# Fitting a nanobody to a haloacid dehalogenase

A protein surface that mixes hydrophobic side chains, charges and exposed backbone poses a problem of balance. A binder must cover the nonpolar parts while giving the polar groups partners as good as the water it displaces. The target here, a haloacid dehalogenase from Phycisphaerae, presents such a surface across helices, loops and a short strand.

Target sequence: MLICFDLGEVLVRVQPNWSVALNLQVTEGDWSDLERAHQTGLIDREDFLVGMSRRLEVPVEAVAAAHDGWILGEMKGAVSLLAELQAAGHLTACLSNTCDCHWRVMKKWPIFRHLNHVYASHLLGAFKPEPSIYRAFSADIGIADDEIVFFDDRLLNVEAAASLGWQAIHLPVGADPVPRIRQALGASGLI

Starting nanobody sequence: QVQLQESGGGLVQAGGSLRVSCAASGRSLRVYTVAWFRQAPGKEREFLAAMSVRGTTKYGDSVRGRFTISRDYAKNSVDLQLDGLRPEDTAVYYCAADLSLDITTDPEEYDYWGQGTQVTVSS

Predicted starting complex, target first:
Amino acid sequence: MLICFDLGEVLVRVQPNWSVALNLQVTEGDWSDLERAHQTGLIDREDFLVGMSRRLEVPVEAVAAAHDGWILGEMKGAVSLLAELQAAGHLTACLSNTCDCHWRVMKKWPIFRHLNHVYASHLLGAFKPEPSIYRAFSADIGIADDEIVFFDDRLLNVEAAASLGWQAIHLPVGADPVPRIRQALGASGLI
Amino acid sequence: QVQLQESGGGLVQAGGSLRVSCAASGRSLRVYTVAWFRQAPGKEREFLAAMSVRGTTKYGDSVRGRFTISRDYAKNSVDLQLDGLRPEDTAVYYCAADLSLDITTDPEEYDYWGQGTQVTVSS
Repeated sequence: MLICFDLGEVLVRVQPNWSVALNLQVTEGDWSDLERAHQTGLIDREDFLVGMSRRLEVPVEAVAAAHDGWILGEMKGAVSLLAELQAAGHLTACLSNTCDCHWRVMKKWPIFRHLNHVYASHLLGAFKPEPSIYRAFSADIGIADDEIVFFDDRLLNVEAAASLGWQAIHLPVGADPVPRIRQALGASGLI
Repeated sequence: QVQLQESGGGLVQAGGSLRVSCAASGRSLRVYTVAWFRQAPGKEREFLAAMSVRGTTKYGDSVRGRFTISRDYAKNSVDLQLDGLRPEDTAVYYCAADLSLDITTDPEEYDYWGQGTQVTVSS
């Protein structure tokens, strides 16, 4: 089987809101278009940071530090989970809605060494829950849809994957995801 | 992990042409920026060419107009066509890959490297 994971709130710890580090009030930011453009690879890191700096009226370095600080680290037990799945003969992958700013940091983490395949919205030019990102994933790996187990914290992403024939499992934010992943895989006889 | 293997090096006369190839296994190169570097004995690695995930290209000043980078998704490979070769092009040619949208010319930004292929240009 291929065991595919979201990153944020599944294998990676994240903050709810990165703008807090800039001492900004929580507002519906007019910058969502810039984040979406960066997350689909339409603009690079430098253009994103400059654009955000201008829009928020803060130095580029402050935007970079706050935005990079949204990612807190690897989820507890994620590395050992991935190593166990590989030892059991499974392929492991990620499929994440993310951006170059966060990818530059995360790609150096141990969990990336334990993933057989790594895919992201900014590299594929598509975004979950759009069907095209899931189709690009399965086509590039060369794996059947019914051979894919998928974990994501966002229900819409899970529902989209399931509609394409993936075995998609919703991990609501709250409880530690790694034990819940082990429980689901154990119930399926995969571990 | 992506594993890279170069091939196509050899001996060629000045003014000649050669095609070096970088084949990948373990992961698809579709999500990597791929670059070619070279290193002559006693010299630092020199950036030659790169192709981004989106197909944009960048060339080093010393090879612009002589070298052409191309990608073959079906073969999971990235090639460098070397034209108008000179004795000073003699070096080990390395393929490198980076999980990034942007092209960088800094070899320290590339985490994955092949073993290299020798290109020797005789006068």

All structures and binding effects described here come from computation, not measurement. Numbering is sequential along each chain, without an antibody numbering scheme. Every mutation is in the nanobody, and each trial is compared with the incumbent, the best design so far.

## Trial 1

Val31Pro in CDR1, Arg54Glu in CDR2 and Asp102Asn in CDR3 are made together. Val31 rests against the target's Tyr119 and Leu123, Arg54 hydrogen-bonds to the target backbone at Thr40 and His122, and Asp102 sits near like charges on the target's Asp44 and Asp100.

Computed binding goes down sharply, and no reliable pose emerges. Proline may distort CDR1, and glutamate brings negative charge toward an acidic region, but the effects cannot be separated.

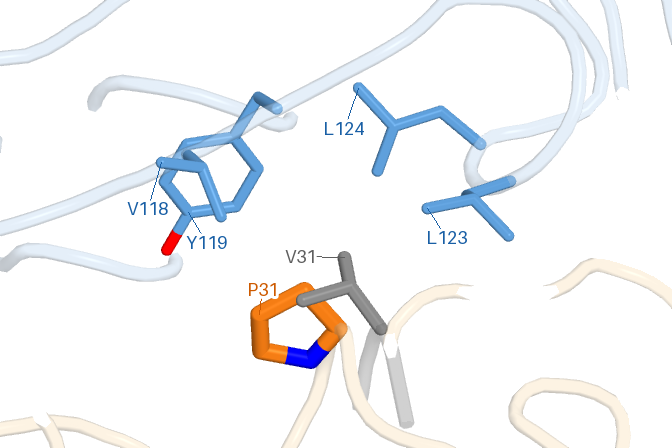
Val31Pro beside the target's Tyr119 and Leu123, with the old side chain gray, the new one orange and target residues blue. Each close-up shows one of several predicted models, with close polar atoms joined by dashes; the text goes by what most predictions agree on, which may be fewer bonds.

## Trial 2

The mutations are Arg27Leu and Arg30Asp in CDR1 and Leu101Arg in CDR3. Arg27 hydrogen-bonds to the target backbone at Phe112, Leu115 and Asn116 and lies against Val118. Arg30 forms a salt bridge with the target's Asp140, while Leu101 covers its Gly41.

Predicted affinity is far lower, with the nanobody's placement uncertain. Leucine cannot replace arginine's hydrogen bonds, and aspartate would face a like charge; either could contribute.

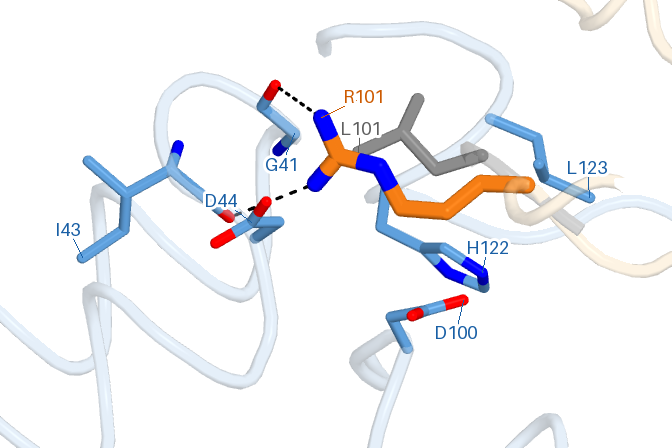
Leu101Arg near the target's Gly41, Asp44 and Asp100.

## Trial 3

Arg54Asn shortens the side chain at the position that hydrogen-bonds to the target backbone at Thr40 and His122.

Computed binding is essentially unchanged. Asn54 makes no lasting contact, while the binder's Leu99 gains one with the target's Phe112. The arginine's hydrogen bonds seem to contribute little, and the incumbent stays.

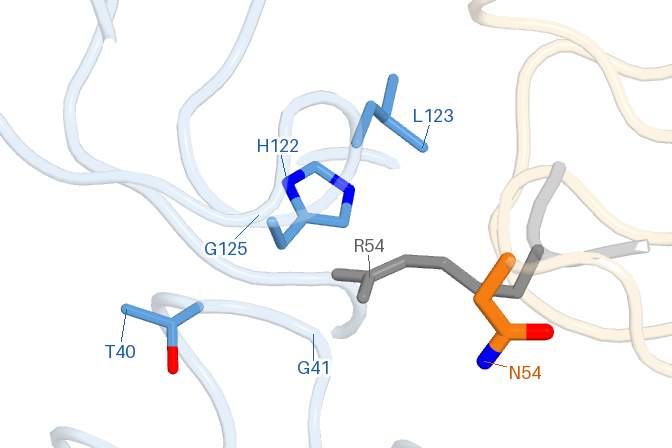
Arg54Asn near the target's Thr40 and His122.

## Trial 4

Val31Ile adds one carbon to the residue lying against the target's Tyr119 and Leu123.

The variant comes out level in the prediction and is not kept. Ile31 retains those contacts and reaches the target's Val118, and the backbone of binder Leu101 gains a hydrogen bond to target Asp100. The patch apparently accommodates extra bulk without rewarding it.

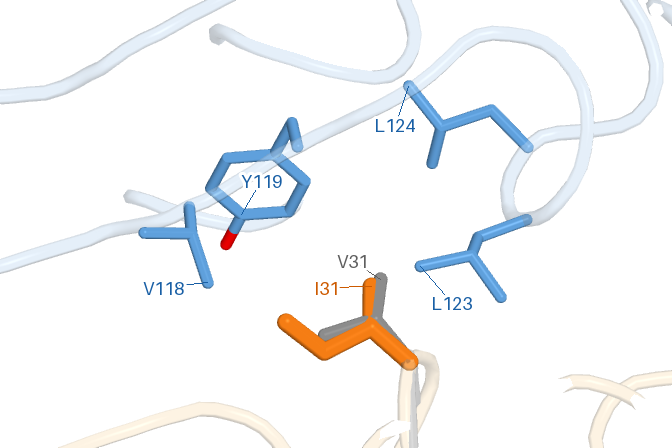
Val31Ile beside the target's Val118, Tyr119 and Leu123.

## Trial 5

Ser100Glu changes a CDR3 residue that only grazes the target's Asp100, Lys107 and Leu123.

The mutation is predicted to destabilize the complex severely, and no dependable pose remains. Although lysine is nearby, a longer, acidic side chain may crowd the interface or be repelled by the target's Asp100.

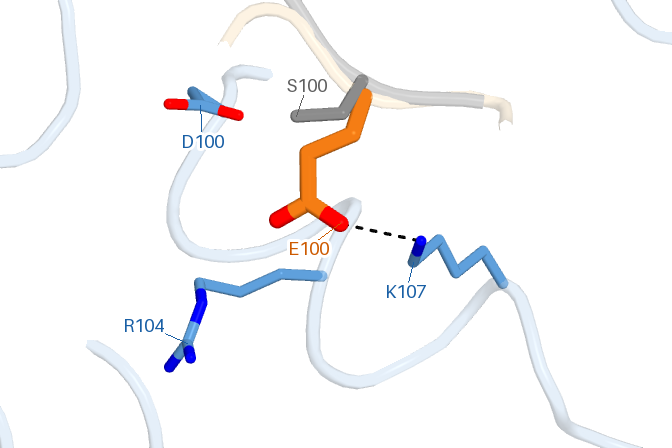
Ser100Glu among the target's Asp100, Arg104 and Lys107.

## Trial 6

Arg27Ile, Ser100Met and Leu101Ile are combined. Arg27 bonds to the target backbone at Phe112, Leu115 and Asn116, Ser100 sits at the fringe of contact, and Leu101 meets the target's Gly41.

This design falls far behind in the prediction, without a trustworthy docking arrangement. Lost hydrogen bonds at binder position 27 and added bulk at 100 are both plausible causes.

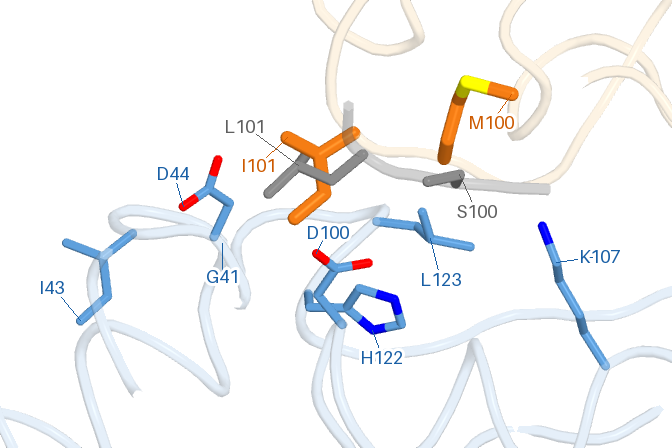
Leu101Ile and Ser100Met near the target's Gly41, Asp100 and Lys107.

## Trial 7

Val31Ile returns alongside Ser100Gly. The valine contacts the target's Tyr119 and Leu123, and the serine brushes its Asp100, Lys107 and Leu123.

Predicted affinity is lower, and the pose is unresolved. Since Val31Ile alone is neutral, suspicion falls on the glycine in this setting or on the pairing.

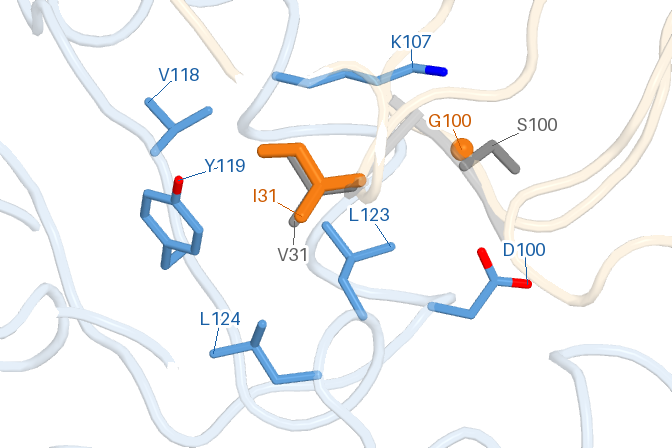
Val31Ile and Ser100Gly with the target's Lys107, Tyr119 and Leu123.

## Trial 8

Ser28Pro in CDR1 accompanies Leu99Gly and Leu101Ile. Ser28 hydrogen-bonds to the target's Asp140, and Leu101 touches its Gly41. Leu99 nestles among the target's Trp103, Lys107 and Val118, with backbone hydrogen bonds to the tryptophan and lysine.

Computed binding drops steeply, leaving no credible pose. Stripping away the Leu99 side chain probably empties a hydrophobic recess, though the other mutations may share the blame.

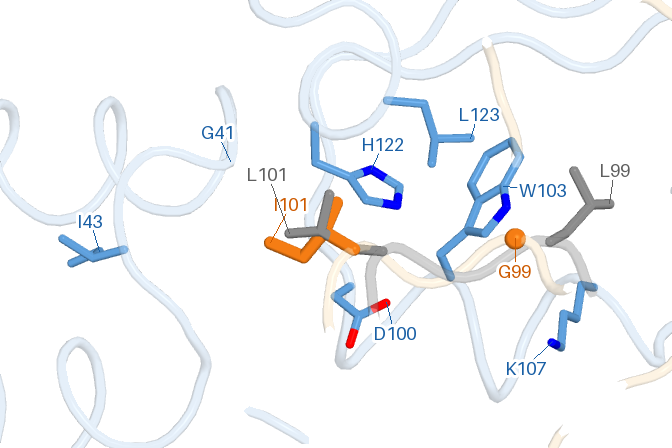
Leu101Ile and Leu99Gly near the target's Gly41, Trp103 and Lys107.

## Trial 9

Val31Thr swaps a methyl group for a hydroxyl where the binder meets the target's Tyr119 and Leu123.

The variant comes out behind in the prediction, and its position on the target is uncertain. Threonine resembles valine in shape and isoleucine is tolerated, so the likely cost is putting a polar group on a nonpolar patch.

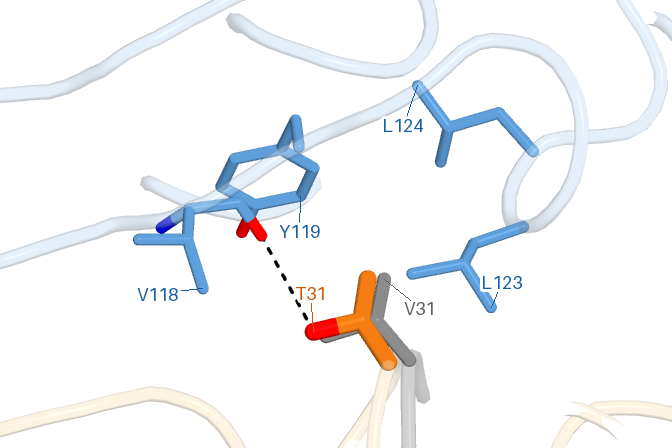
Val31Thr beside the target's Tyr119 and Leu123.

## Trial 10

Arg27Leu and Ser28His alter neighbors that hydrogen-bond, respectively, to the target's backbone at Phe112, Leu115 and Asn116 and to its Asp140.

The pair is predicted to destabilize the complex greatly, and no pose can be trusted. Every aliphatic replacement of Arg27 has accompanied a large loss, suggesting that its hydrogen bonds matter, although none is tested alone.

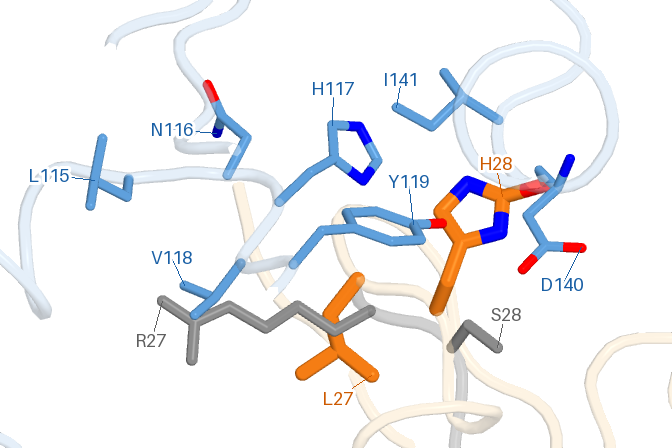
Ser28His and Arg27Leu near the target's Leu115, Asn116 and Asp140.

## Trial 11

Arg30Ile replaces a residue that lies against the target's Asp140 and forms a salt bridge with it.

Computed binding goes up substantially, and this design becomes the incumbent. Ile30 still touches Asp140, without the charge pairing. An exposed salt bridge can be worth little once desolvation and lost flexibility are paid for, and a compact hydrophobic residue may better suit the nearby target Tyr119 and Leu124. The contacts alone do not explain so large a gain.

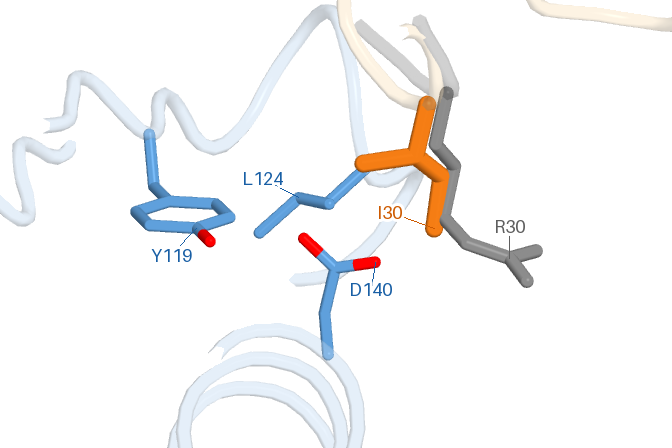
Arg30Ile near the target's Tyr119, Leu124 and Asp140.

## Trial 12

Ser28Arg, Thr56Ser and Ser100Gly are added to the Ile30 design. Ser28 hydrogen-bonds to the target's Asp140, Thr56 in CDR2 has no persistent contact, and Ser100 skims the target's Lys107 and Leu123.

Predicted affinity is higher, and all three are carried forward. Arg28 lies along Asp140, forming a salt bridge and a hydrogen bond to its backbone. Ser56 stays clear of the target and Gly100 remains marginal. Binder Ile30 now reaches target Leu124, and binder Asp102 pairs with target Arg104, while Arg54 loses its bond to target His122. Restoring a positive partner for Asp140 is a plausible benefit, but no mutation is isolated.

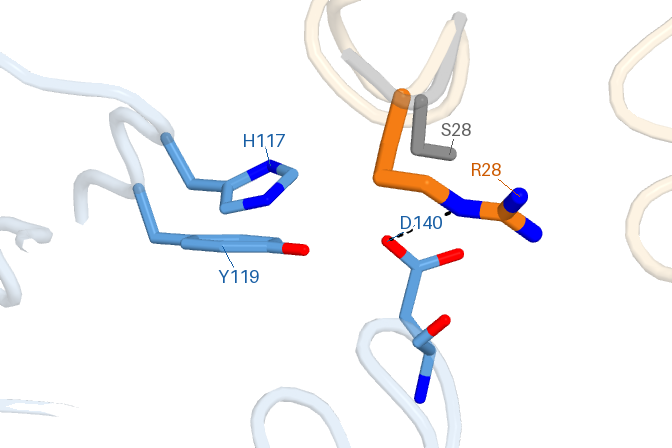
Ser28Arg beside the target's His117, Tyr119 and Asp140.

## Trial 13

The mutations are Gly26Arg in CDR1, Gly100Asp and Leu101Gly. Gly26 lightly touches the target's Asn116 and His117, and Gly100 its Lys107 and Leu123. Leu101 now covers the target's Gly41, Asp44 and Asp100.

The design lands far behind in the prediction, with no convincing pose. An acid at binder position 100 recalls Ser100Glu, but removing the leucine's contact surface or enlarging residue 26 could also be costly.

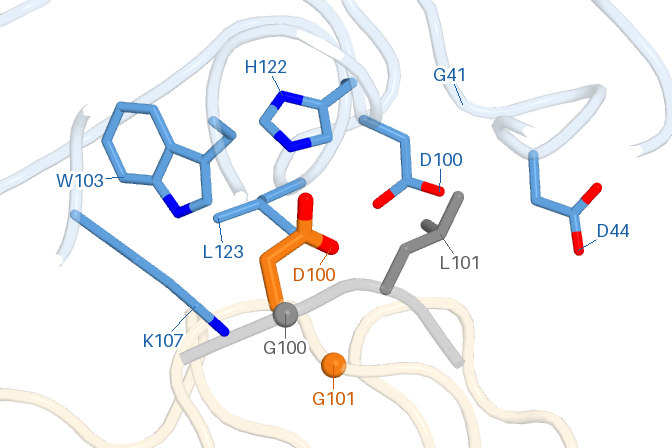
Leu101Gly and Gly100Asp, overlaid on the earlier design's pose, near the target's Gly41, Asp44 and Asp100.

## Trial 14

Leu99Val shortens the residue seated among the target's Trp103, Lys107 and Val118, whose backbone also hydrogen-bonds to Lys107.

Computed binding goes down markedly. Val99 touches Trp103 and Phe112 but loses Lys107 and Val118, and binder Ile30 parts from target Leu124. New contacts, from binder Arg27 to target Phe112 and binder Asp111 to target Lys107, do not compensate. Valine is probably too short to span the recess.

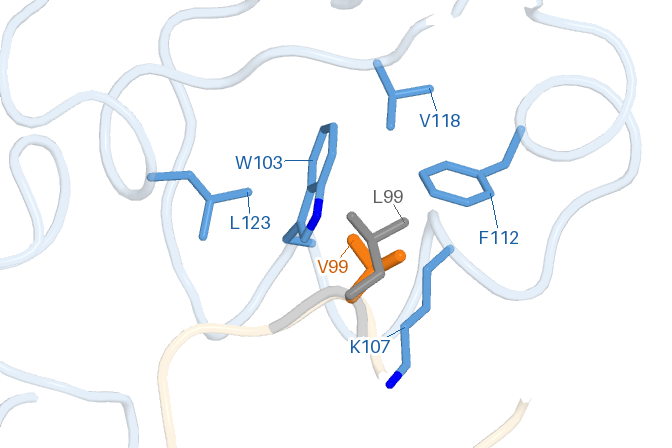
Leu99Val among the target's Trp103, Lys107, Phe112 and Val118.

## Trial 15

Arg27His and Arg28Asn are made together. Arg27 bonds to the target backbone at Phe112 and Leu115 and contacts Val118, while Arg28 pairs with the target's Asp140.

Predicted affinity is much lower. His27 settles against the target's His117 and Tyr119 and bonds to the Val118 backbone, while Asn28 only grazes Tyr119 and Asp140. Binder Ile30 loses target Leu124, although binder Asp111 gains a salt bridge to target Lys108. The shorter residues seem unable to reproduce the arginines' reach and charge.

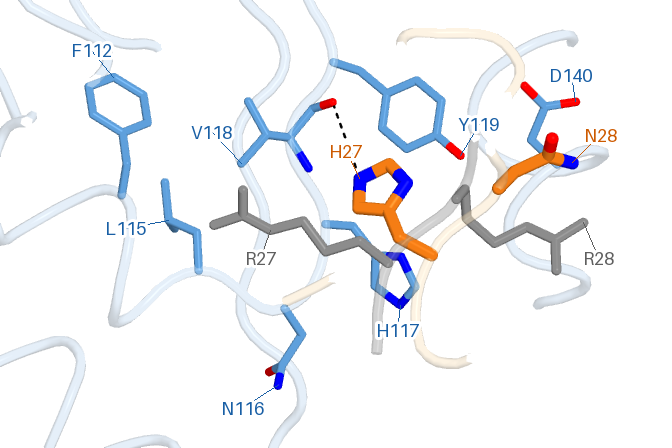
Arg27His and Arg28Asn near the target's Leu115, Val118, Tyr119 and Asp140.

## Trial 16

Arg54His is paired with Leu101Met. In the incumbent, Arg54 hydrogen-bonds to the backbone of the target's Leu124, and Leu101 lies over its Gly41, Asp44 and Asp100.

The pair is predicted to stabilize the complex, and both are kept. His54 bonds to the target backbone at Gly41 and His122 and rests on Leu123. Met101 retains the leucine's contacts and adds His122, while binder Asp102 no longer sits near the like charge of target Glu46. A compact ring and a flexible chain may fit this region more closely, though their shares are unknown.

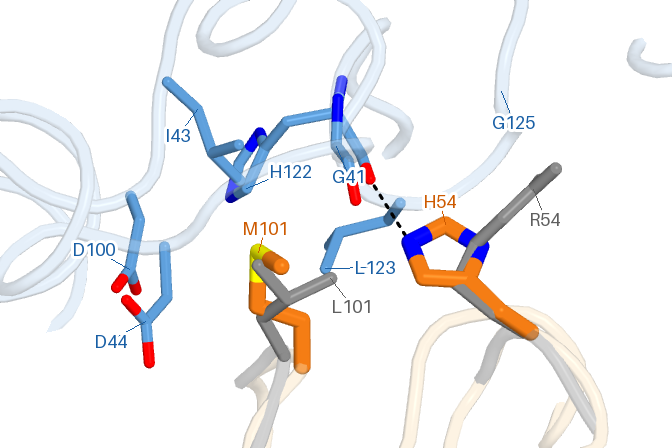
Leu101Met and Arg54His around the target's Gly41, His122 and Leu123.

## Trial 17

Leu99Val is tried in the new incumbent, where the leucine contacts the target's Trp103, Lys107 and Val118 and makes backbone hydrogen bonds to Trp103 and Lys107.

Computed binding falls heavily. Val99 touches only Trp103, and the hydrogen bonds disappear. The same result in two backgrounds suggests that leucine's shape both fills the recess and positions the CDR3 backbone.

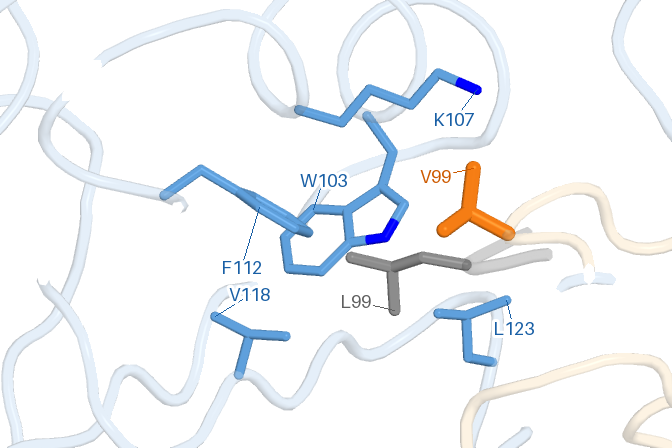
Leu99Val beside the target's Trp103, Lys107 and Val118.

## Trial 18

Gly26Asn adds a side chain where the binder just brushes the target's Asn116 and His117.

The variant comes out behind in the prediction. Asn26 stays peripheral, but binder Arg27 loses target Val118, Leu99 its side-chain contact with target Lys107, and Asp102 its contact with target Asp44. Binder Arg28 and Asp111 gain the target's Tyr119 and Lys108, respectively. Glycine may permit a loop conformation that seats the other residues better.

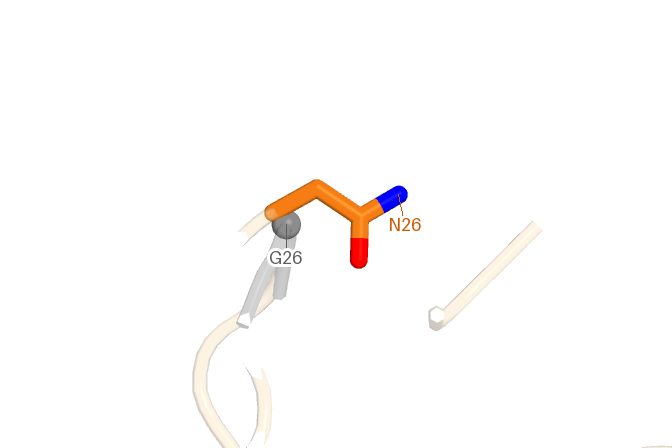
Close-up of Gly26Asn, with no target residue near enough to draw.

## What the predictions favor

The best design is that of trial 16, carrying Ser28Arg, Arg30Ile, Arg54His, Thr56Ser, Ser100Gly and Leu101Met. Its predicted affinity is far higher than that of the starting nanobody, and its interface is modelled with confidence.

Final sequence: QVQLQESGGGLVQAGGSLRVSCAASGRRLIVYTVAWFRQAPGKEREFLAAMSVHGSTKYGDSVRGRFTISRDYAKNSVDLQLDGLRPEDTAVYYCAADLGMDITTDPEEYDYWGQGTQVTVSS

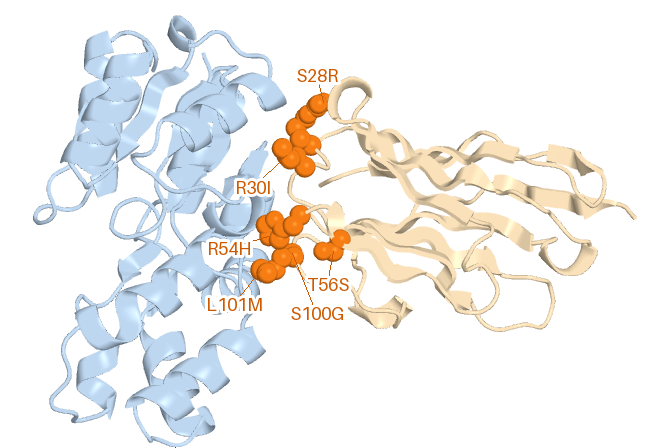
The whole final complex, with the target pale blue, the binder pale orange and side chains that differ from the start as orange spheres.

The predictions favor a hydrophobic center. Binder Leu99 fills the recess formed by the target's Trp103, Lys107 and Val118. Valine or isoleucine at binder position 31 covers the target's Tyr119 and Leu123, with Val53 also on Leu123, and Ile30 reaches the target's Leu124.

Around this center, they favor long hydrogen-bond donors in CDR1: Arg27 for the target backbone at Phe112, Leu115 and Asn116, and Arg28 for its Asp140. Binder Asp98 and Asp102 pair with the target's Lys107 and Arg104, although Asp102 remains near like charges. His54 and Met101, supported only as a pair, fit the region around the target's Gly41 and His122.

The predictions disfavor shortening the binder's Leu99, making residue 31 polar, replacing Gly26, or putting an acid at position 100. On evidence from combined mutations, they also argue against replacing Arg27 or adding bulk at position 100.